# Substitutions in a minibinder against ribosomal protein uL23

The target was large ribosomal subunit protein uL23 from Buchnera aphidicola.

Target sequence: MISEERLLKILLSPHVSEKTSISMEKFNTVVLKVLNNATKYEIKYAVKKIFDVDVDSIKTLKVKGKKKRQSNRIIQRSHWKKAYIKVKKGCNLDFIGNTE

Starting binder sequence: GLEELMRFIVRVSKMPLSAYEYLREIKRFIRSQGLSLSEGIRLLRRIIREASRRFRSSSSKEERLLYVVLIQYAPFLRYLVKIARAMEERARHQ

Computed backbone of the complex, before any changes:
């Protein structure tokens, strides 16, 4: 069981782009930005709670934080983890947020 | 209403926010619409259903991307609002 506080800390945002939308359409895959130290178990639990779907597999990739130019210096932002979550085929996204 | 919340979701999806910042912004928006957190949760579910319907019927790449944003961000925000509601409920019992 993972606490609500931990879930809030590990979940940064959905990662949506043209490339990830194609992955959702063709490969039934959702991409999330998560905390660098989030485990696959924690990510799976969070996806089940948020999207109410069965998870087929999870792949993760560490991503360096973006560098920004500020006053002739480059500042590196926090690192994060990209999670590729393959949802089991046959899951209907219409059931996301089921209840209430 | 529904269209205003859809526009809000698209707007915040372009911002580099943390989960707590998303929670704060969606909670503030729901209240600005005169809604309770529970009403916001239900409205977000309606958005998920409507965006899914529009996604399946859309042929435009630009529109389909818009609906993917809603399909993924609305459940995320809805879960955050559920957490906020639970936190407020616990605070009332202290």
């Amino acid at each position: 069981m993972i606490s609500e506080e931990r879930l809030l800390k590990i979940l940064l945002s959905p990662h949506v782009s043209e490339k990830t939308s194609i992955s959702m359409e063709k490969f039934n895959t959702v991409v999330l930005k998560v905390l660098n130290n989030a485990t696959k178990y924690e990510i799976k639990y969070a996806v089940k709670k948020i999207f109410d779907v069965d998870v087929d597999s999870i792949k993760t990739l560490k991503v360096k934080g973006k560098k920004k130019r500020q006053s002739n210096r480059i500042i590196q932002r926090s690192h994060w983890k990209k999670a590729y979550i393959k949802v089991k085929k046959g899951c209907n996204l219409d059931f996301i947020g089921n209840t209430e | 209403g529904l269209e205003e919340l859809m526009r809000f979701i698209v707007r915040v999806s372009k911002m580099p926010l943390s989960a707590y910042e998303y929670l704060r912004e969606i909670k503030r928006f729901i209240r600005s619409q005169g809604l309770s957190l529970s009403e916001g949760i239900r409205l977000l579910r309606r958005i998920i259903r409507e965006a899914s319907r529009r996604f399946r019927s859309s042929s435009s790449k630009e529109e389909r991307l818009l609906y993917v944003v809603l399909i993924q961000y609305a459940p995320f925000l809805r879960y955050l609002v559920k957490i906020a509601r639970a936190m407020e409920e616990r605070a009332r019992h202290q």

All structures and outcomes described here came from computational prediction, and none was measured.

## Round 1: R90→Y

R90→Y came out behind the starting design in the prediction. In helix 4 of the binder, R90 had formed a salt bridge with target E4, whereas tyrosine found no lasting partner. Losing the charge pair probably explained the result. The starting design remained the reference, meaning the best design so far and the base for the next substitution.

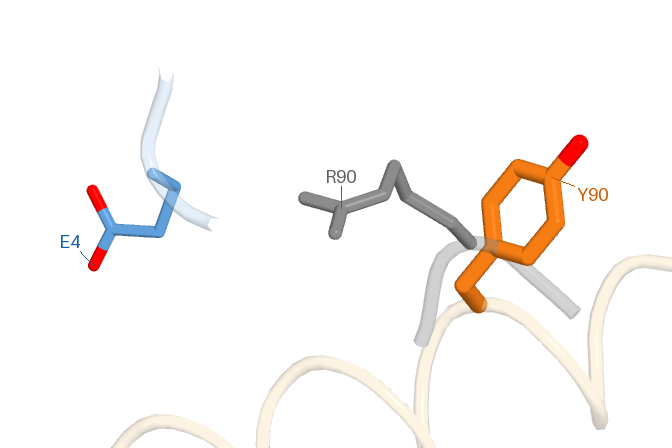
R90→Y beside target E4, with the old side chain in gray, the new one in orange and the target in blue. Here and below, any dashes link polar atoms that lie close in one sampled model; the text goes by what most predictions agree on, which may be fewer bonds.

## Round 2: Y20→R

Y20→R gave a large predicted gain and became the reference. Tyrosine in helix 2 had rested against target L8. Arginine kept that contact and added a salt bridge to target E5, a plausible fit for a long aliphatic stem with a charged tip. Next door, binder A19 gained packing and a backbone-to-backbone hydrogen bond with target L11, and farther away binder S52 met target D94.

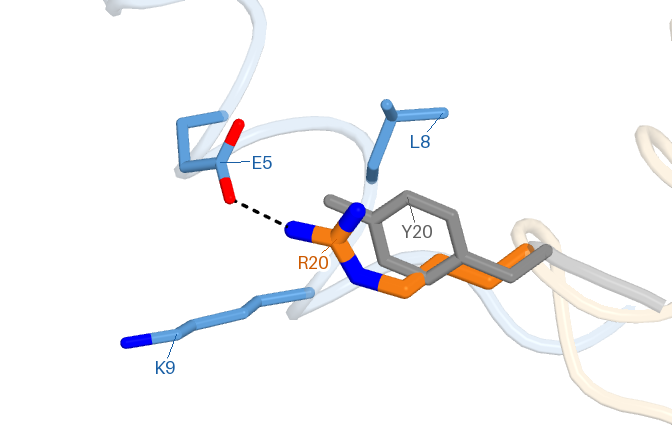
Y20→R with target E5, L8 and K9.

## Round 3: P75→A

The prediction put P75→A behind the reference, so proline stayed. In helix 4, P75 had touched target I50, F51 and F95, while alanine reached only F51. Binder F76 and Y79 picked up contacts, but A19 lost its packing on target L8 and L11 and its hydrogen bond to L11. The cost may therefore have extended beyond the substituted site.

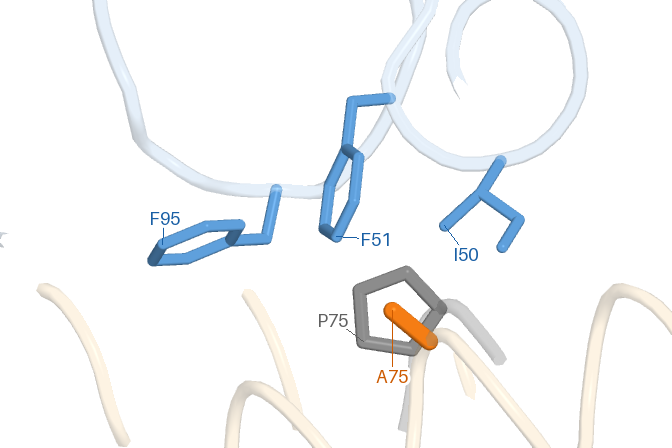
P75→A with target I50, F51 and F95.

## Round 4: S18→N + K61→R

S18→N + K61→R came out ahead in the prediction, and both were carried forward. In a binder loop, S18 had only grazed target L11 and L12, whereas asparagine settled against L12. Position 61 in helix 4 had no consistent contact with either side chain, and binder S52 left target D94. The closer loop contact was a plausible cause, but neither substitution was tested alone.

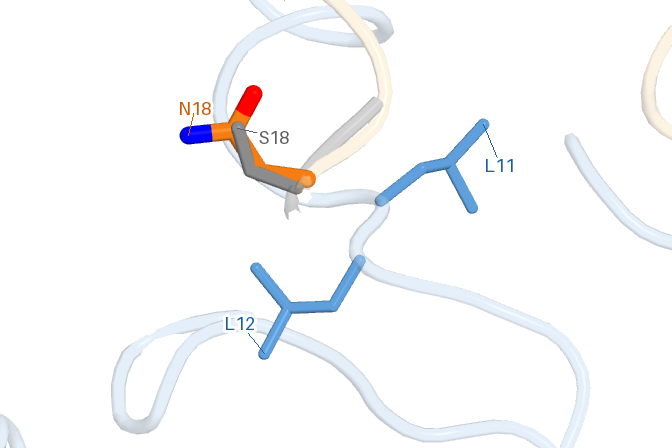
S18→N with target L11 and L12.

## Round 5: Y22→N + Y79→V

A large predicted loss followed Y22→N + Y79→V. Binder Y22 in helix 2 had lain against target S13, and Y79 in helix 4 against target L7, K49 and I50. The variant could not be placed reliably on the target, so its contacts were unknown. Shrinking both aromatic side chains may have removed too much packing surface.

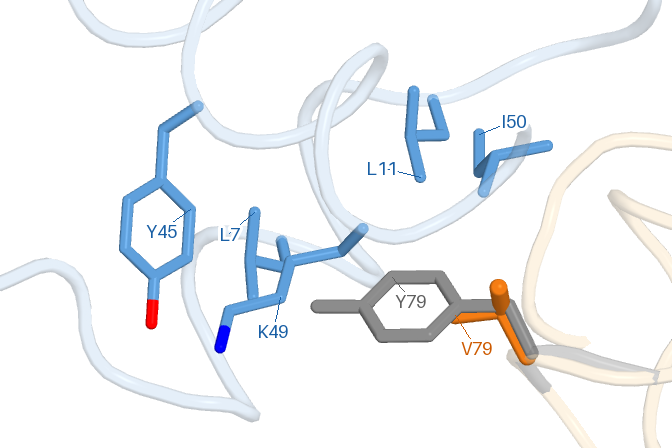
Y79→V laid onto the earlier design's pose, with target L7, L11, Y45, K49 and I50.

## Round 6: P75→G + R90→L

P75→G + R90→L fell far behind in the prediction, with no dependable binding arrangement. Glycine offered no side chain to replace proline against target I50, F51 and F95, and leucine had no charge to pair with target E4. Substitutions at each position had already lost separately, so both could have contributed here.

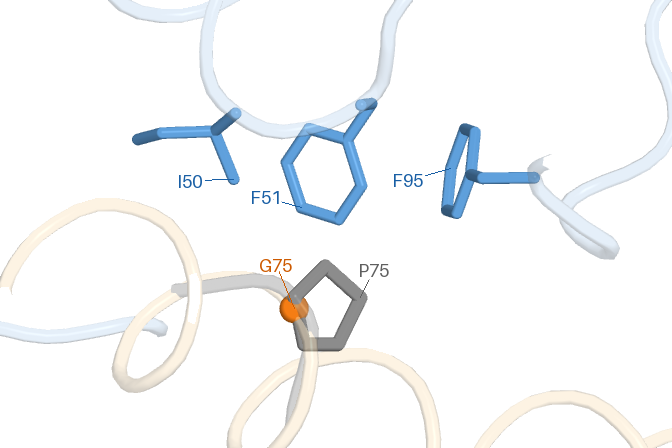
P75→G superimposed on the earlier design's pose, with target I50, F51 and F95.

## Round 7: L23→I + R90→E

With L23→I + R90→E, the predicted loss was large. Binder L23 in helix 2 had brushed target L8 and R90 had paired with target E4, but neither replacement held a contact. Binder N18 also lost target L12, and A19 lost its packing and hydrogen bond with target L11. Repulsion between the new glutamate and target E4 was one possible cause, though the isoleucine could not be excluded.

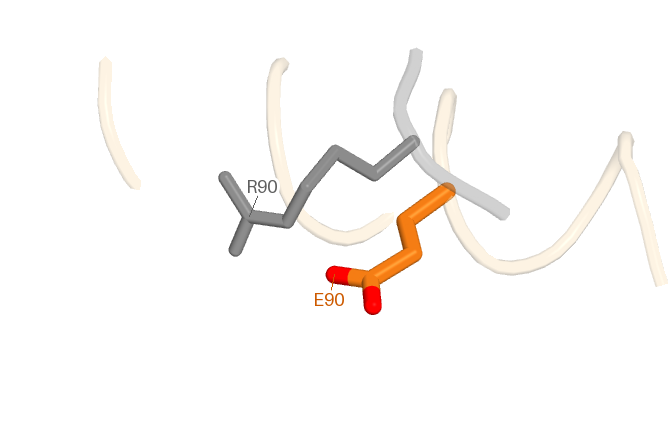
R90→E with the old binder laid onto the new pose, and no target residue near enough to draw.

## Round 8: Q72→I

Q72→I finished about level with the reference in the prediction and was not kept. Glutamine in helix 4 had touched target V16 and M24, and isoleucine extended this to P14 and F51. Meanwhile, binder V68 lost target V16 and binder F76 lost target S13. The added hydrophobic packing may simply have been offset nearby.

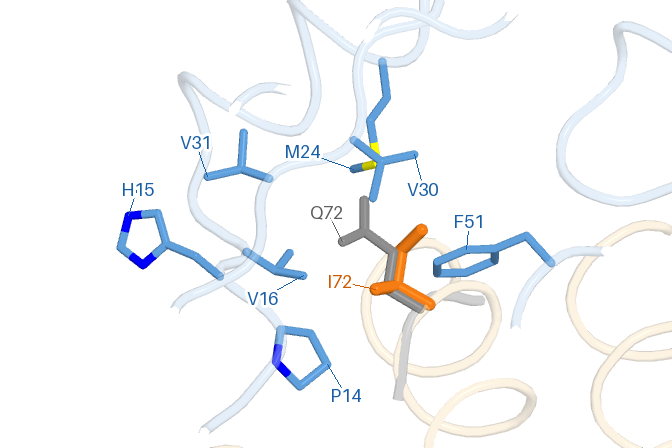
Q72→I among target residues including P14, V16, M24 and F51.

## Round 9: R45→I

R45→I produced a large predicted loss and left the binder's placement uncertain. In helix 3, R45 had made only glancing contact with target N98 and E100, too little to explain an effect of this size. Attraction to the target's acidic C-terminus might have mattered, or the β-branched isoleucine might have suited the helix less well.

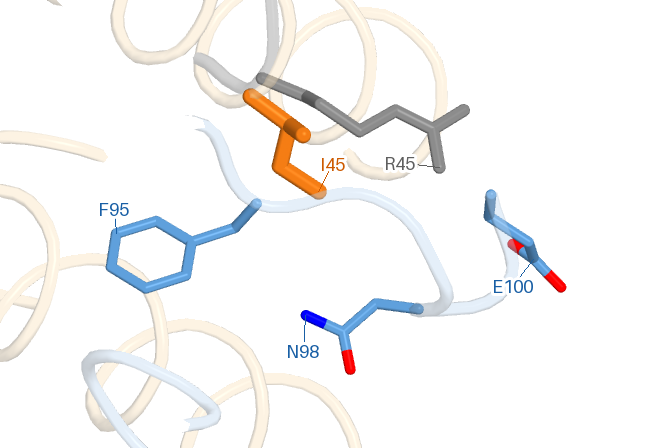
R45→I laid onto the earlier design's pose, with target F95, N98 and E100.

## Round 10: I48→F + F76→M

I48→F + F76→M came out far behind in the prediction. In helix 3, position 48 traded target F95 for L93, D94 and I96. In helix 4, F76 had spanned target L11, S13, P14 and I50, while methionine retained only P14.

Binder R56 gained a salt bridge to target D94 and binder I71 reached target M24, but binder N18 and A19 lost contacts with target L12 and L11, respectively. The ring at 76 may have helped seat that whole region, although its effect was not separated from that of F48.

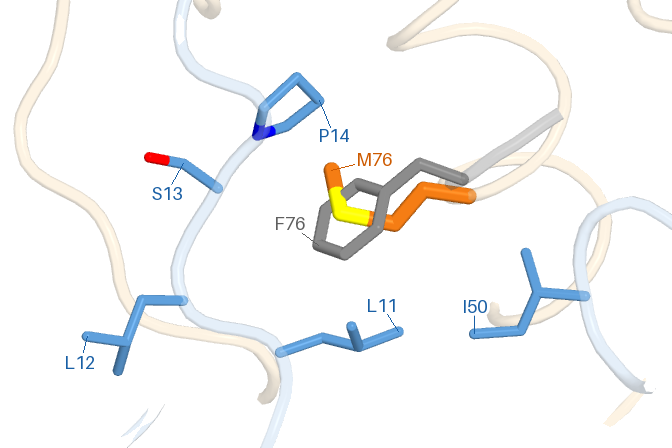
F76→M with target L11, L12, S13, P14 and I50.

## Round 11: R64→K

The prediction was essentially unchanged by R64→K, and arginine stayed. Either side chain at this helix 4 position formed a salt bridge with target E25, suggesting that the positive charge mattered more than its shape. Elsewhere, binder R56 paired with target D94 and binder R78 hydrogen-bonded to the backbone of target N98, while binder I48 lost target F95.

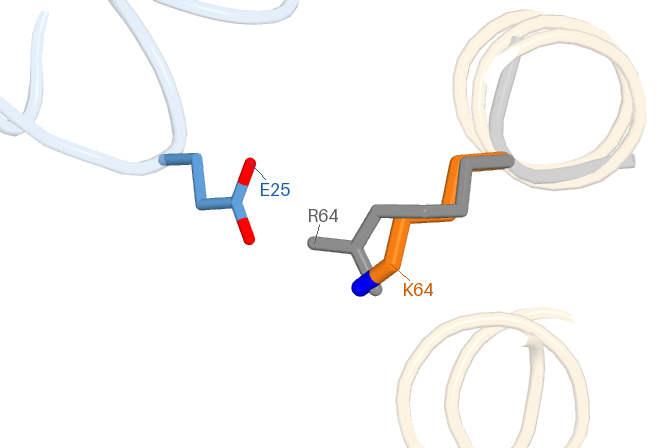
R64→K with target E25.

## Round 12: R45→F + I71→T + F76→W + L80→Y

R45→F + I71→T + F76→W + L80→Y brought a large predicted loss, with no trustworthy model of the complex. Binder R45 had lightly touched target N98 and E100, while I71 and L80 in helix 4 had skimmed target F51 and L8, respectively. Tryptophan may have crowded the site around target P14 that F76 had filled. However, replacing R45 had been very costly by itself, so the loss could not be pinned on size.

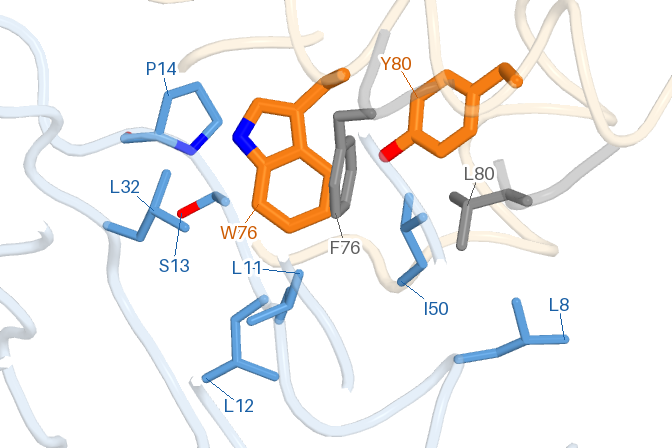
F76→W + L80→Y with target residues including L8, L11, P14 and I50.

## Round 13: S38→T

S38→T made no appreciable difference to the prediction and was not adopted. Neither serine nor threonine at this helix 3 position held a contact with the target, as might be expected for a conservative change outside the interface.

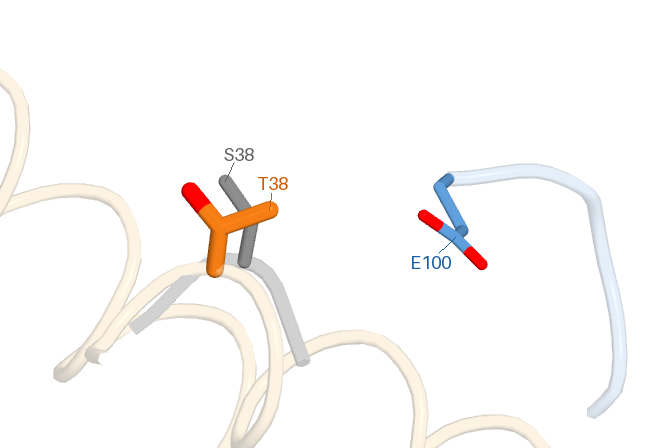
S38→T with target E100.

## Round 14: Y22→R + I48→E + Y79→L + L80→S

The prediction placed Y22→R + I48→E + Y79→L + L80→S far behind, without settling on a reliable pose. The set removed the binder tyrosines that had covered target S13 and the L7, K49 and I50 patch. It also put a charge where binder I48 had met target F95, and a small polar residue near target L8. Reduced hydrophobic packing was a reasonable guess, with no single substitution identifiable as the cause.

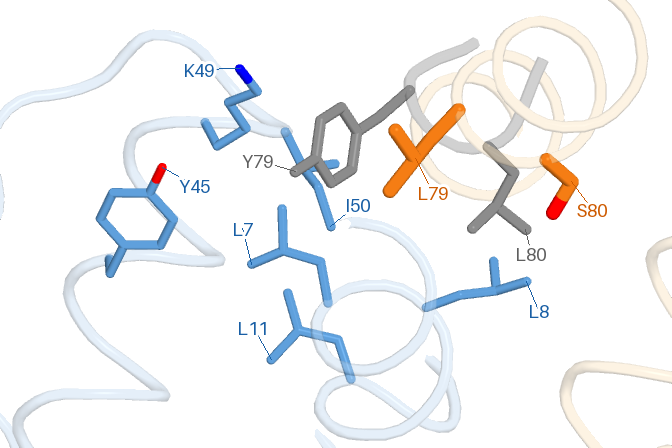
Y79→L + L80→S with target L7, L8, L11, Y45, K49 and I50.

## Round 15: R49→K

R49→K roughly tied with the reference in the prediction, so R49 remained. Both side chains lay against target I96 from helix 3, presumably through their similar aliphatic stems. The salt bridge from binder R20 to target E5 reappeared in this variant, which suggested that it came and went between models.

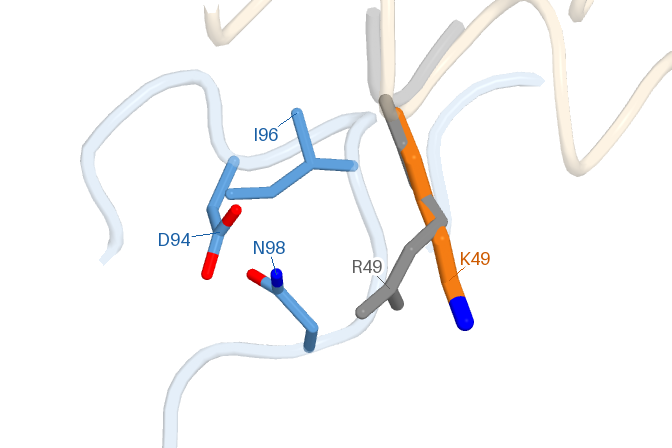
R49→K with target D94, I96 and N98.

## Round 16: N18→Q + R45→Y + V69→P + F76→Y

N18→Q + R45→Y + V69→P + F76→Y led to a large predicted loss, and no credible pose emerged. Binder V69 had touched target V16 from within helix 4, where a new proline could have disrupted backbone hydrogen bonding. The set also lengthened the side chain facing target L12, removed binder R45 again and added a hydroxyl to the ring beside target P14. Any of these might have contributed.

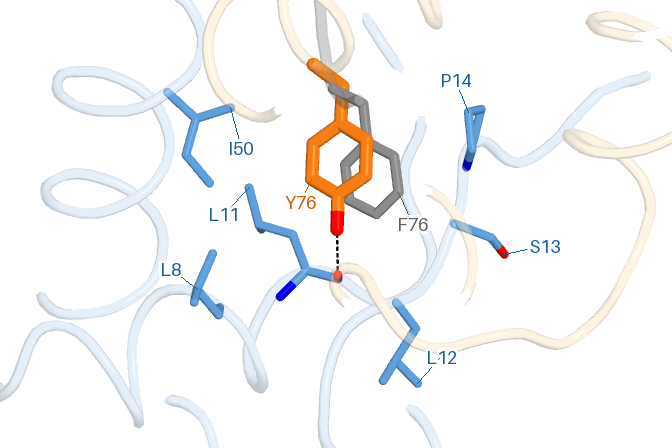
F76→Y with target L8, L11, L12, S13, P14 and I50.

## Round 17: A19→S + R64→N

A19→S + R64→N ended far behind in the prediction, with the docking too uncertain to interpret. In helix 2, A19 had nestled against target L8 and L11 while its backbone hydrogen-bonded to those of L11 and L12. A serine hydroxyl may have been unwelcome among those leucines. Asparagine, short and neutral, also could not reproduce the salt bridge from binder R64 to target E25.

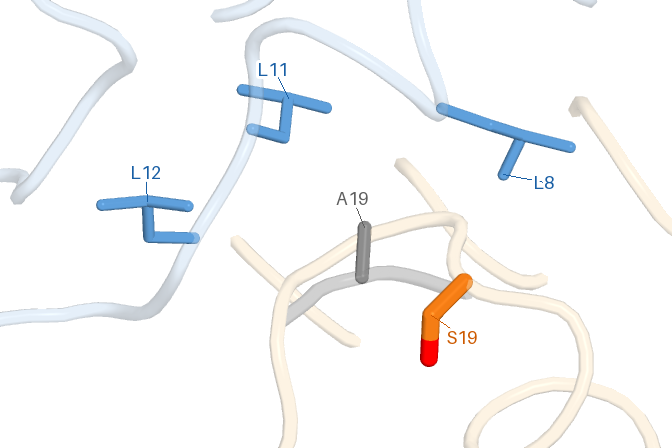
A19→S laid onto the earlier design's pose, with target L8, L11 and L12.

## Round 18: Y22→H + F55→Y + V68→I + P75→A

Y22→H + F55→Y + V68→I + P75→A yielded a predicted gain, and all four entered the reference. Binder H22 stayed against target S13 and added a hydrogen bond to the backbone of target L12. In helix 3, Y55 likewise kept its packing on target E25 and added a hydrogen bond to it. In helix 4, I68 retained target S21 and M24 while trading V16 for E25, and A75 retained target I50 and F51 but lost F95.

Binder R61 now formed a salt bridge with target E25, binder F76 reached target L12, and binder Q72 exchanged target M24 for F51. Binder I48 and Y73 lost target F95 and V16, respectively. The new polar contacts may have driven the gain, but no substitution could be credited individually. P75→A had lost on its own in round 3, so here it was perhaps outweighed or better accommodated.

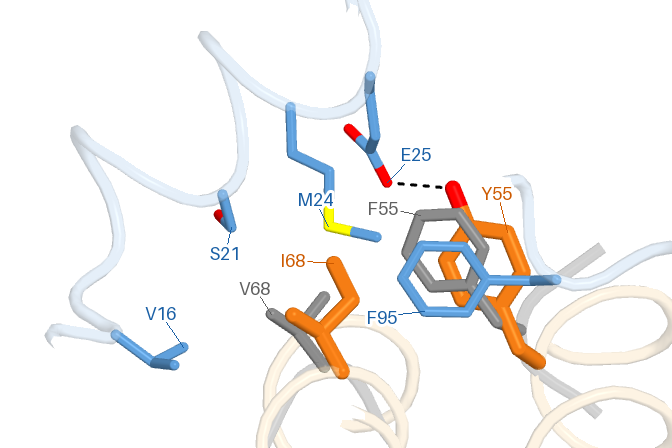
V68→I + F55→Y with target V16, S21, M24, E25 and F95.

## Round 19: Y79→E

Y79→E caused a large predicted loss and was discarded. Glutamate still touched target K49 and I50, as tyrosine had, although binder N18 lost target L12. The local contacts alone did not explain the drop. The patch probably suited a broad aromatic face better than a carboxylate, which formed no salt bridge despite the nearby lysine.

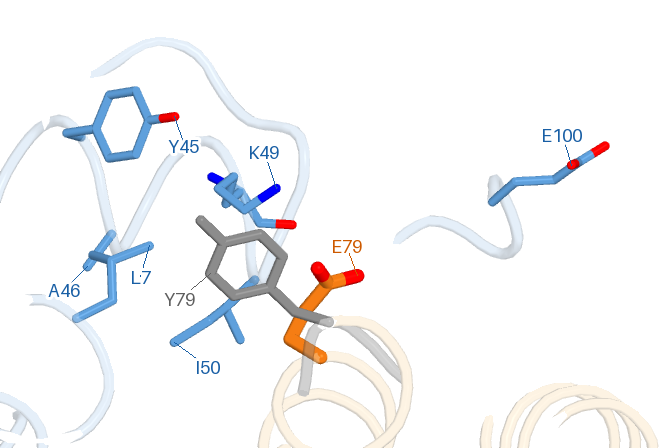
Y79→E with target residues including L7, Y45, K49 and I50.

## What the predictions favored against uL23

The best design came from round 18 and finished far ahead of the start in the prediction, with a confidently modelled interface. It carried S18→N + Y20→R + Y22→H + F55→Y + K61→R + V68→I + P75→A.

Final binder sequence: GLEELMRFIVRVSKMPLNAREHLREIKRFIRSQGLSLSEGIRLLRRIIREASRRYRSSSSREERLLYIVLIQYAAFLRYLVKIARAMEERARHQ

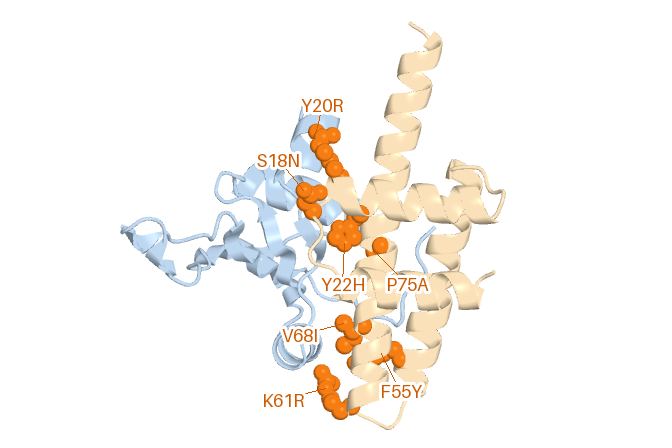
The whole final complex, with the target in pale blue, the binder in pale orange and side chains that differ from the start as orange spheres.

The predictions favored a close fit along target L8 to S13, with binder A19 pairing backbone to backbone, flanked by N18 and H22. Arginine at binder position 20 was the only substitution to give a gain alone, though its salt bridge to target E5 was absent from the final model. Along helix 4, the preferred design had hydrophobic side chains at 68 and 69, phenylalanine at 76 over target L11 to P14, and tyrosine at 79 against target K49 and I50.

Around that core, the predictions favored positive charges and hydrogen-bond donors facing the target's glutamates. Binder Y55, R61 and R64 converged on target E25, binder R90 paired with target E4, and binder R45 lay against target E100 while hydrogen-bonding to the backbone of target T99.

Lysine at binder position 49 or 64, threonine at 38 and isoleucine at 72 were tolerated without benefit. The clearest changes to avoid, each tested alone, were R45→I, Y79→E and R90→Y, and every other variant that replaced those residues also lost. Keeping binder A19 and F76 looked prudent too, although the predicted losses there came only from combined substitutions.